# Substitutions in a nanobody against an archaeal WYL domain-containing protein

The target was a WYL domain-containing protein from Archaea: MTFLTVGFKVWTTLNMSEIICKAIREQKVLEFTYDGHHRKVEPYCHGQSKKGKESLRGYQIAGGSNSRRVPFWRLFTVAKMGNLTLTDETFNGNRPHYNPNDKDLSPIHCNI

The starting nanobody, numbered sequentially rather than by an antibody scheme, was: EVQLVESGGGLVQPGGSLTLSCAASGFTISDYQNAWYRQAPGKKRELVAGVTSSGSADYMDSVKGRFTISRDNAKNSVYLQMNSLRAEDTAVYYCAAEDDEDHPLTYWGQGTLVTVSS

The two are predicted to dock like this:
């Protein structure tokens, strides 16, 4: 049954989405692996991308990236995150020039 | 054909202002993360300012409060307003359009020279 397979994937995605939204609500830093790099990220906006992928707009404060632009804003596909960890490190959630009306994410599930 | 063309560079005294412009053709600038980089002689190219496709921006520490990145979608253009210029801002400034999912398809302009000197 396609729903059982989809249900397992949806259940896993919902768990990560819940963790991400908890981190956003509580303003806590996330850590995960992504494209072979460790990422330390302040999560700001979680929603569905134009491609229909669950995604996170966050400010990467540490770790590596393919472009090597760290720290900077990133758009992450949730399904590509490995070892997603909600840390106890807090952040202020007030980075200047953040646009909470993210046109690349619709619907938005949670945001700062 | 895909192009980014910078303009607005020149000679300016310390404390002065310049506006750099970057006109895109062959693609829609606002679908990308847009950035200004600069390179002084003998130095590595460094990110000065960037704006995501959704409009969130960031700046290197030494230009915060002095420089502003902006976009005019109707003109398919990105701007860098530079105020309170200092000698250390002297560099060739490059416009770039980049993918913000960390696997960049990067378009670069050829650069515009900014010289800050008495």
């Amino acid at each position: 049954m396609t729903f059982l397979t989809v249900g397992f994937k949806v259940w896993t995605t919902l768990n990560m989405s819940e963790i991400i939204c908890k981190a956003i609500r509580e303003q806590k830093v996330l850590e995960f692996t992504y494209d072979g790099h460790h990422r330390k990220v302040e999560p700001y906006c979680h929603g569905q991308s134009k491609k229909g992928k669950e995604s996170l707009r966050g400010y990467q404060i540490a770790g590596g990236s393919n472009s090597r632009r760290v720290p900077f804003w990133r758009l992450f596909t949730v399904a590509k995150m490995g070892n997603l960890t909600l840390t106890d490190e807090t952040f202020n959630g007030n980075r200047p020039h953040y646009n909470p009306n993210d046109k690349d994410l619709s619907p938005i599930h949670c945001n700062i | 054909e895909v192009q980014l063309v910078e303009s607005g560079g020149g000679l300016v005294q310390p404390g002065g202002s310049l506006t750099l412009s970057c006109a895109a053709s062959g693609f829609t600038i606002s679908d990308y993360q847009n950035a200004w980089y600069r390179q002084a002689p003998g130095k590595k190219r460094e990110l000065v300012a960037g704006v995501t496709s959704s409009g969130s921006a960031d700046y290197m520490d030494s230009v915060k409060g002095r420089f502003t990145i902006s976009r005019d979608n109707a003109k398919n253009s990105v701007y860098l307003q530079m105020n309170s210029l200092r000698a250390e801002d002297t560099a060739v400034y490059y416009c770039a359009a980049e993918d913000d999912e960390d696997h960049p398809l990067t378009y670069w302009g050829q650069g515009t020279l900014v010289t800050v000197s008495s």

Every structure and outcome here was computed, and none was confirmed by experiment.

## Side chains across the three CDRs

The first variant carried S56L in CDR2, and from what the model said, it likely diminished binding. Leucine replaced a small hydroxyl with a branched hydrocarbon. Neither this variant nor the starting design could be placed reliably on the target, so no contacts explained the result.

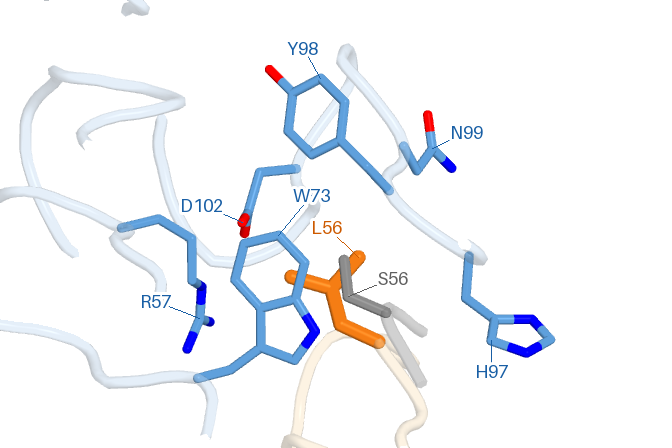
S56L, with the old side chain gray, the new one orange, and target residues including Arg57, Trp73 and Tyr98 blue. The close-ups each come from a single predicted structure, whose polar contacts are dashed; only those that persist from model to model count as bonds in the text.

If I had to sum up the prediction for Q33Y with S53R in a word, it'd be "worse". The pair put an aromatic ring in CDR1 and a positive charge in CDR2. The binding orientation stayed uncertain, and the two effects could not be separated.

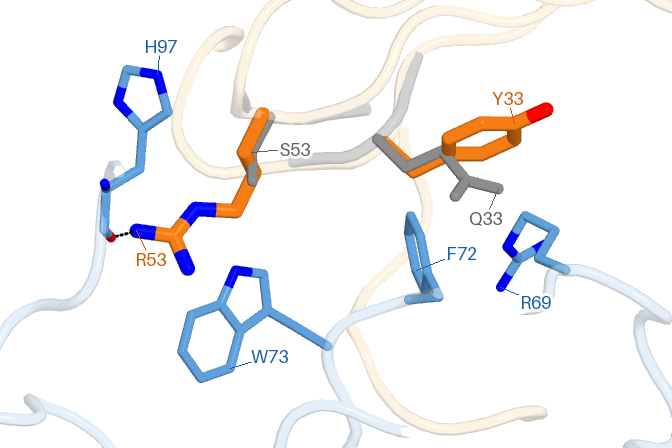
Q33Y and S53R with target Arg69, Phe72, Trp73 and His97, the old binder superimposed on the new pose.

Predicted affinity after S54N and E98P stood below that of the starting design, still the current lead. Asparagine added an amide to CDR2, while proline removed a charge from CDR3 and restricted its backbone. No dependable complex emerged to show which mattered.

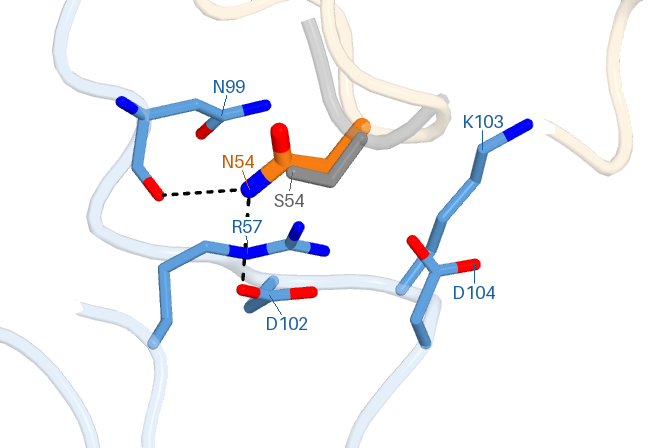
S54N with target Arg57, Asn99, Asp102, Lys103 and Asp104.

Next came S56F with D102L, whose modelled binding was weaker than the current lead's. Both substitutions traded polar groups for hydrophobic ones, in CDR2 and CDR3 respectively, but the extra greasy surface did not settle the nanobody onto a site.

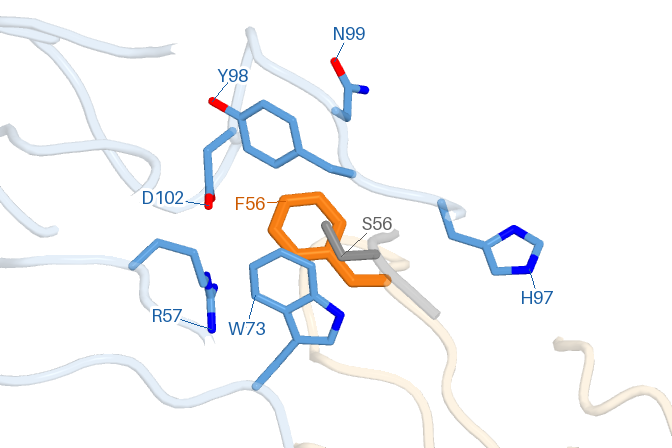
S56F with target residues including Arg57, Trp73, His97 and Tyr98.

According to the model, S54T likely reduced binding. Threonine kept this CDR2 hydroxyl and added only a methyl branch. With the docking still unresolved, I could not trace the loss to a contact.

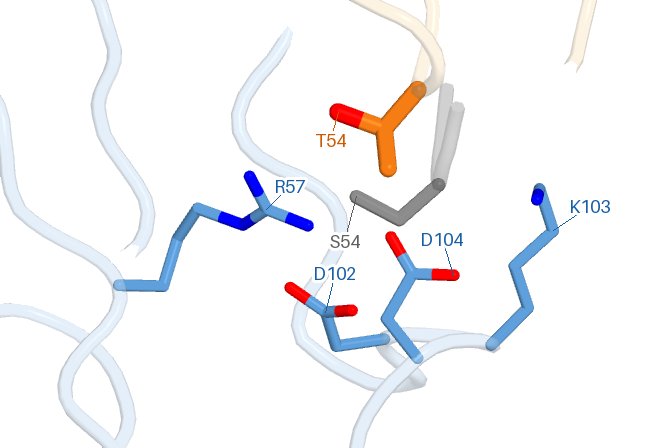
S54T with target Arg57, Asp102, Lys103 and Asp104.

For D102T, the one-word prediction was "worse". A neutral, branched side chain replaced a carboxylate in the very acidic CDR3. The charge may have been useful, though there was no trustworthy interface to check.

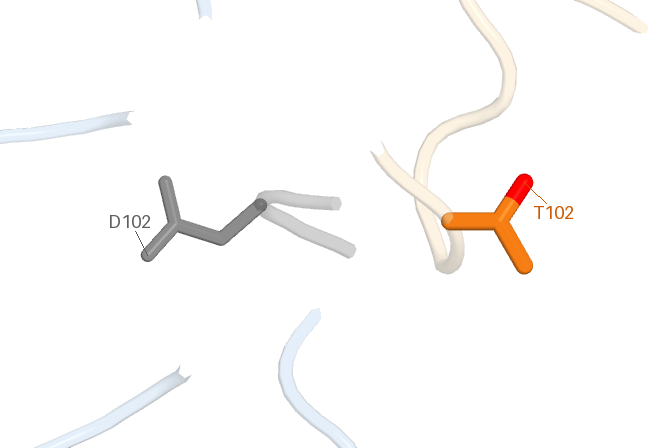
D102T with the old binder superimposed on the new pose and no target residue near enough to draw.

Computed affinity after D100L fell below the current lead's. This removed another CDR3 carboxylate and again left the placement in doubt. Together with D102T, it hinted that the loop's acidity was worth keeping.

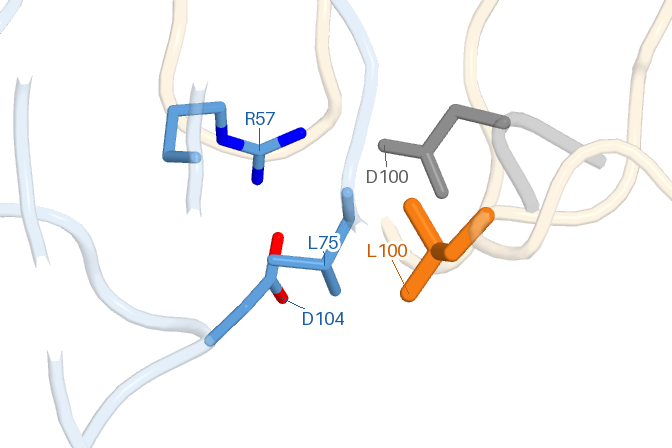
D100L with target Arg57, Leu75 and Asp104.

S53R was then assessed alone, and its predicted binding was weaker than the current lead's. A long cation apparently suited this CDR2 position less well than serine, although the complex was too uncertain to say why.

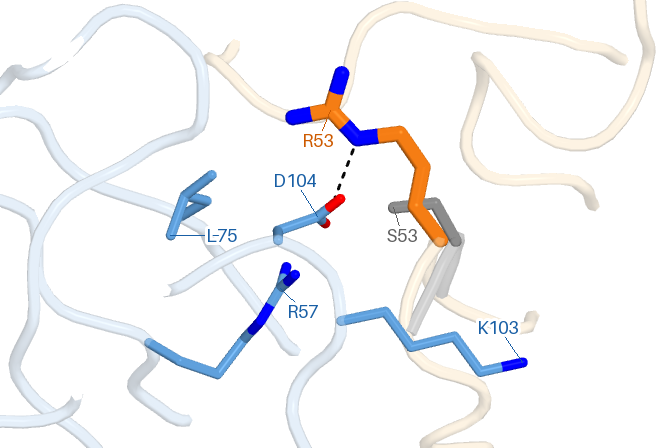
S53R with target Arg57, Leu75, Lys103 and Asp104.

From what the model said, Q33L likely enhanced binding greatly. With glutamine at this CDR1 position, the nanobody had lacked a definite orientation. Now it had one, with binder Leu33 resting against target Arg69 and Phe72. An aromatic ring and an arginine's aliphatic stem both offer nonpolar surface, which plausibly suited leucine better than an amide. This variant became the current lead.

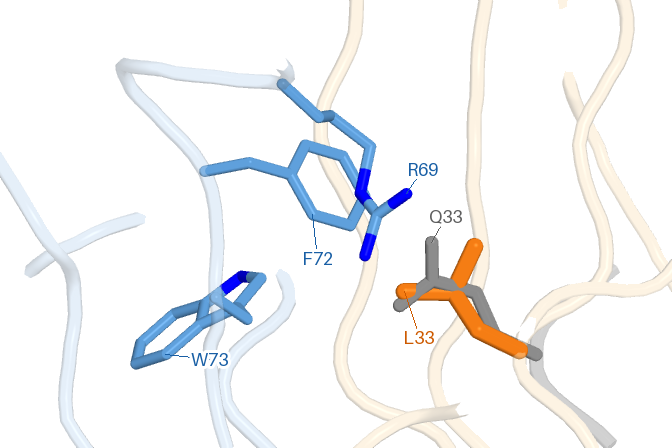
Q33L with target Arg69, Phe72 and Trp73.

Put briefly, the prediction for L33Y was "far worse". The leucine's contacts with target Arg69 and Phe72 gave way to an unresolved complex. I inferred that tyrosine's rigid, hydroxyl-bearing ring was too large or too polar for that patch, and Leu33 stayed.

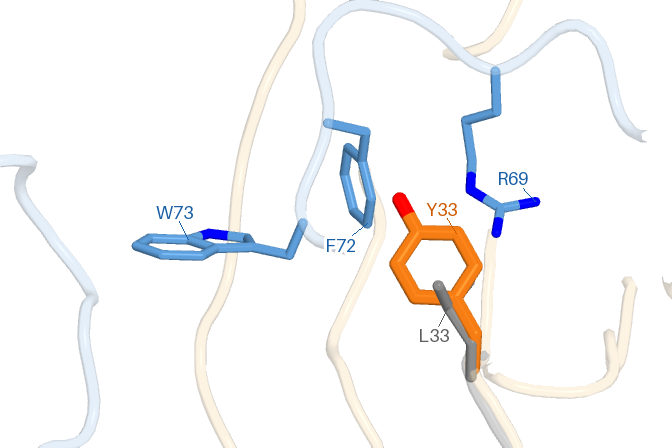
L33Y with target Arg69, Phe72 and Trp73, the variant superimposed on the earlier design's pose.

## The CDR3 acids and the target's aromatic patch

Predicted affinity after S56L and D102L stood about level with the current lead's. Binder Ser56 had touched target Trp73 and hydrogen-bonded to the backbone of target Asn99, whereas Leu56 lay against target Arg57, Trp73 and Tyr98.

In CDR3, binder Asp102 had formed salt bridges with target Arg39 and Arg74 and hydrogen bonds with target Asn66 and Ser67, albeit near the target's like-charged Asp35. Leucine exchanged all that for contact with target Lys51. A gain at one position may have cancelled a loss at the other, and the pair was not kept.

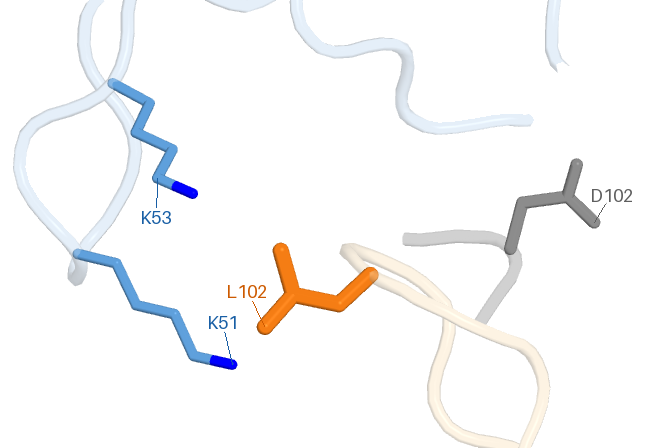
D102L with target Lys51 and Lys53, the old binder superimposed on the new pose.

The next variant combined D100E and D102L, and its modelled binding was weaker than the current lead's. Binder Glu100 kept the aspartate's salt bridge to target Arg57, but a backbone hydrogen bond with target Leu75 became a packing contact. Binder Leu102 gave up the aspartate's polar network and only grazed target Lys51. That loss seemed a plausible cause, though neither substitution was isolated.

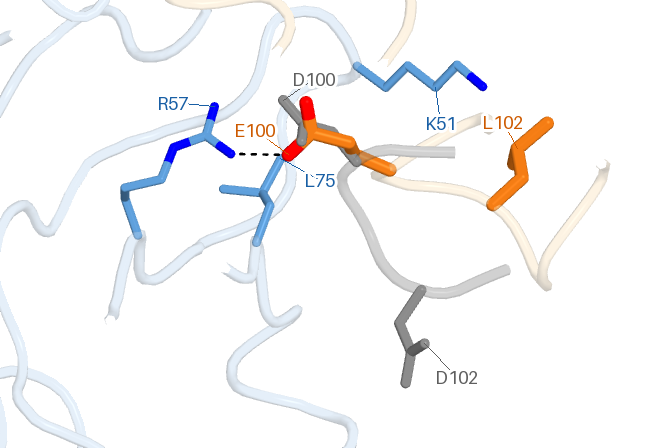
D100E and D102L with target Lys51, Arg57 and Leu75, the old binder superimposed on the new pose.

The model indicated that D58M likely diminished binding severely. In CDR2, binder Asp58 had hydrogen-bonded to target Tyr59 while lying against both that ring and target Phe72. With methionine, the nanobody could no longer be placed reliably. Aromatic neighbours can make a hydrophobic replacement look attractive, but this spot probably needed a short hydrogen-bond acceptor.

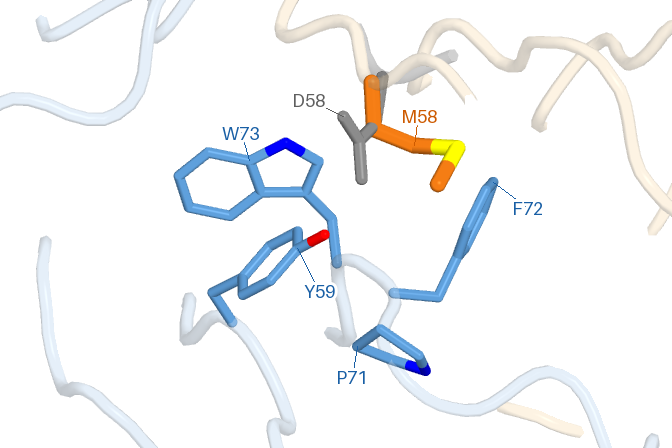
D58M with target Tyr59, Pro71, Phe72 and Trp73.

In a word, the prediction for S56L alone, now on the Leu33 background, was "better". Binder Leu56 again reached target Arg57, Trp73 and Tyr98. Covering that largely aromatic surface apparently outweighed the lost hydrogen bonds, from binder Ser56 and Ser54 to target Asn99 and from binder Ala57 to target Trp73. The current lead now carried Q33L and S56L.

The same substitution had been unfavorable in the starting design, so its value probably depended on an already established interface. The result also suggested that D102L had offset its benefit when the two were paired.

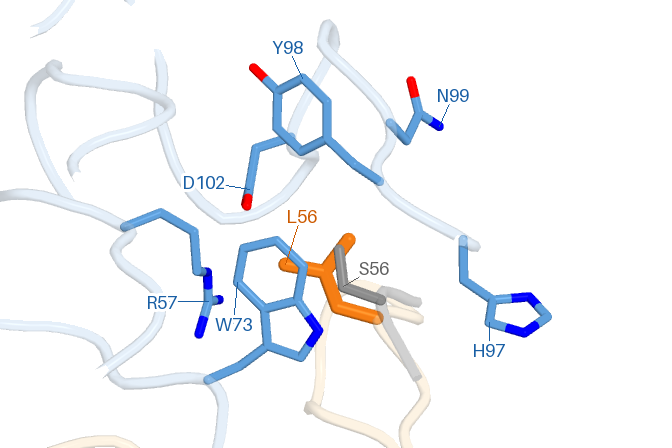
S56L with target residues including Arg57, Trp73, Tyr98 and Asn99.

## The CDR3 rim and the CDR1 contact

Expected affinity after H103Q stood roughly level with the current lead's. In CDR3, binder His103 had only brushed target Lys80, and glutamine made similarly marginal contact with target Asp35 and Lys80. The position seemed too peripheral for this exchange to matter, and histidine was retained.

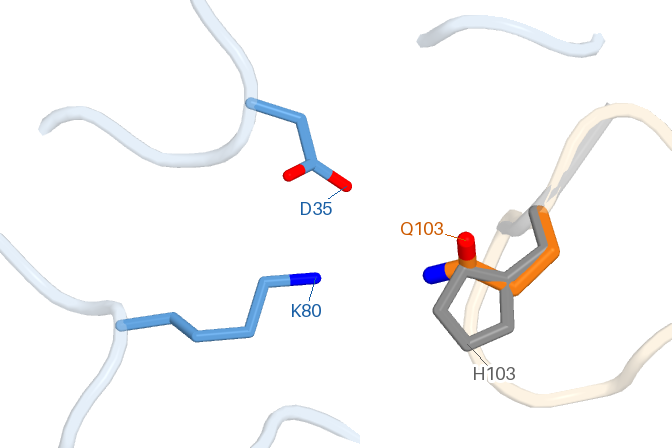
H103Q with target Asp35 and Lys80.

For the variant with L33F and D102T, computed binding was far weaker than the current lead's. Binder Phe33 still met target Arg69 and Phe72, while binder Thr102 traded the aspartate's salt bridges and hydrogen bonds for contact with target Lys53. New salt bridges, from binder Asp99 to target Lys51 and binder Asp100 to target Arg69, did not rescue it. Both D102T and an aromatic at position 33 had fared poorly before, so either could have contributed.

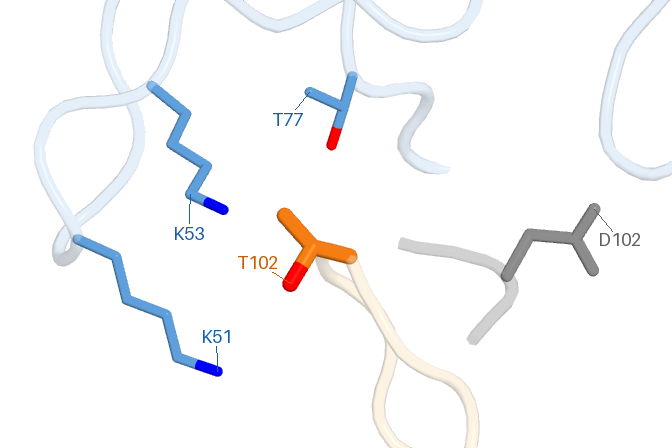
D102T with target Lys51, Lys53 and Thr77, the old binder superimposed on the new pose.

## Along the target loop from His97 to Asp104

Going by the model, S54G likely weakened binding. Binder Ser54 had hydrogen-bonded to target Arg57 and Asp102, and through its backbone to target Asp104. Glycine merely skimmed target Lys103 and Asp104. Losing the hydroxyl was a plausible cause, and threonine's earlier result suggested that shape mattered too.

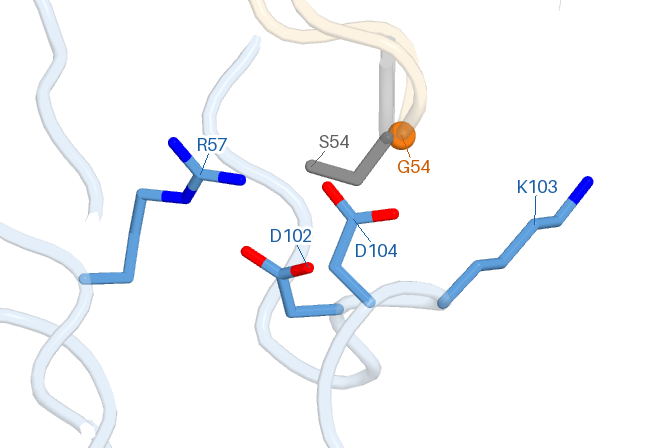
S54G with target Arg57, Asp102, Lys103 and Asp104.

Summed up, the prediction for G55N with L56V was "much worse". Binder Gly55 had lightly touched target His97, beside Leu56 on its aromatic patch, and the variant lost any well-defined placement. Valine may have been too short to cover the patch, or asparagine may have strained a CDR2 turn that favored glycine. The pair could not distinguish these explanations.

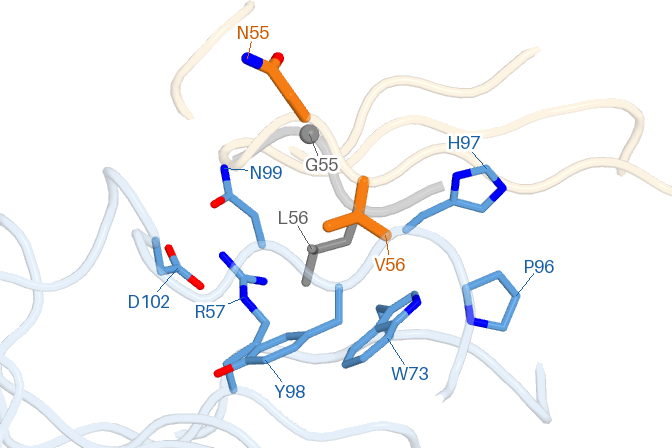
G55N and L56V with target residues including Arg57, Trp73, His97 and Tyr98.

Predicted affinity after A57I and D100E stood above the current lead's, and both were kept. In CDR2, binder Ile57 offered target His97 a larger nonpolar side chain than alanine had. Binder Glu100 preserved the salt bridge to target Arg57, swapped the backbone hydrogen bond with target Leu75 for packing, and stayed near the target's like-charged Asp104.

Elsewhere, binder Asp99 gained a salt bridge to target Lys51, and binder Glu101 touched that lysine and hydrogen-bonded to target Ser49. Binder Thr52 lost contact with target Trp73, and binder Asp102 left target Arg39 and Asp35. Since D100E had also appeared in a losing pair and A57I was never tried alone, neither could take sole credit.

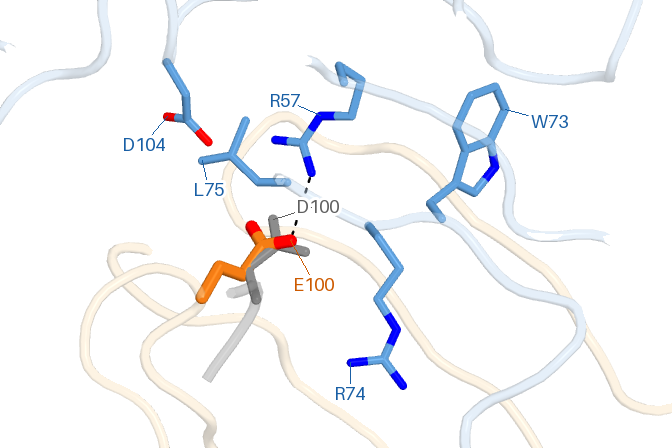
D100E with target Arg57, Trp73, Arg74, Leu75 and Asp104.

## The interface as a whole

The best design carried Q33L, S56L, A57I and D100E, had a confidently modelled interface, and was predicted to bind far better than the start: EVQLVESGGGLVQPGGSLTLSCAASGFTISDYLNAWYRQAPGKKRELVAGVTSSGLIDYMDSVKGRFTISRDNAKNSVYLQMNSLRAEDTAVYYCAAEDEEDHPLTYWGQGTLVTVSS

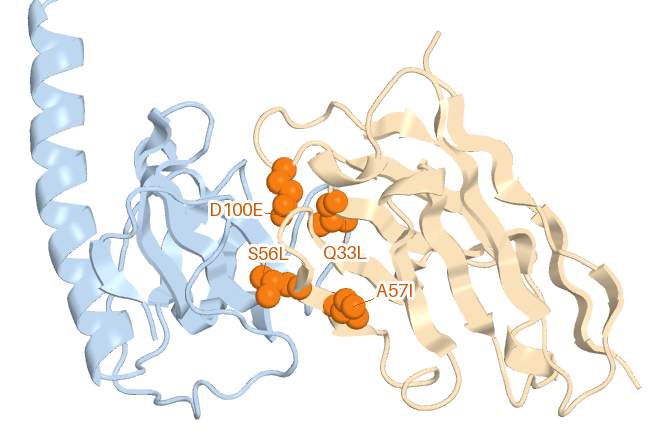
The final complex, with the target pale blue, the binder pale orange and side chains that differ from the start as orange spheres.

The predictions favored two aliphatic anchors on the binder, each meeting a mix of aromatic and arginine side chains. Leu33 against target Arg69 and Phe72 gave the largest gain, and Leu56 against target Arg57, Trp73 and Tyr98 helped once Leu33 was present. Binder Ile57 was accommodated against target His97, though its own contribution remained unknown.

Beside those anchors, they favored short polar side chains: binder Asp58 for target Tyr59, Ser54 for target Arg57 and Asp102, and Ser53 for target Asp104. They also favored an acidic CDR3 facing the target's basic residues. In the final model, binder Glu98 paired with target Arg69, Glu100 with target Arg57, and both Asp99 and Asp102 with target Lys51.

The clearest things to avoid in the binder were tyrosine at 33, methionine at 58, arginine at 53, glycine or threonine at 54, and the neutral replacements tried at 100 and 102. Phenylalanine at 33, asparagine at 54 or 55, valine or phenylalanine at 56 and proline at 98 lost only in pairs, so the evidence against each was weaker. Overall, the predictions favored adding leucine-sized hydrophobic groups at the two anchors while preserving the neighbouring serines and carboxylates.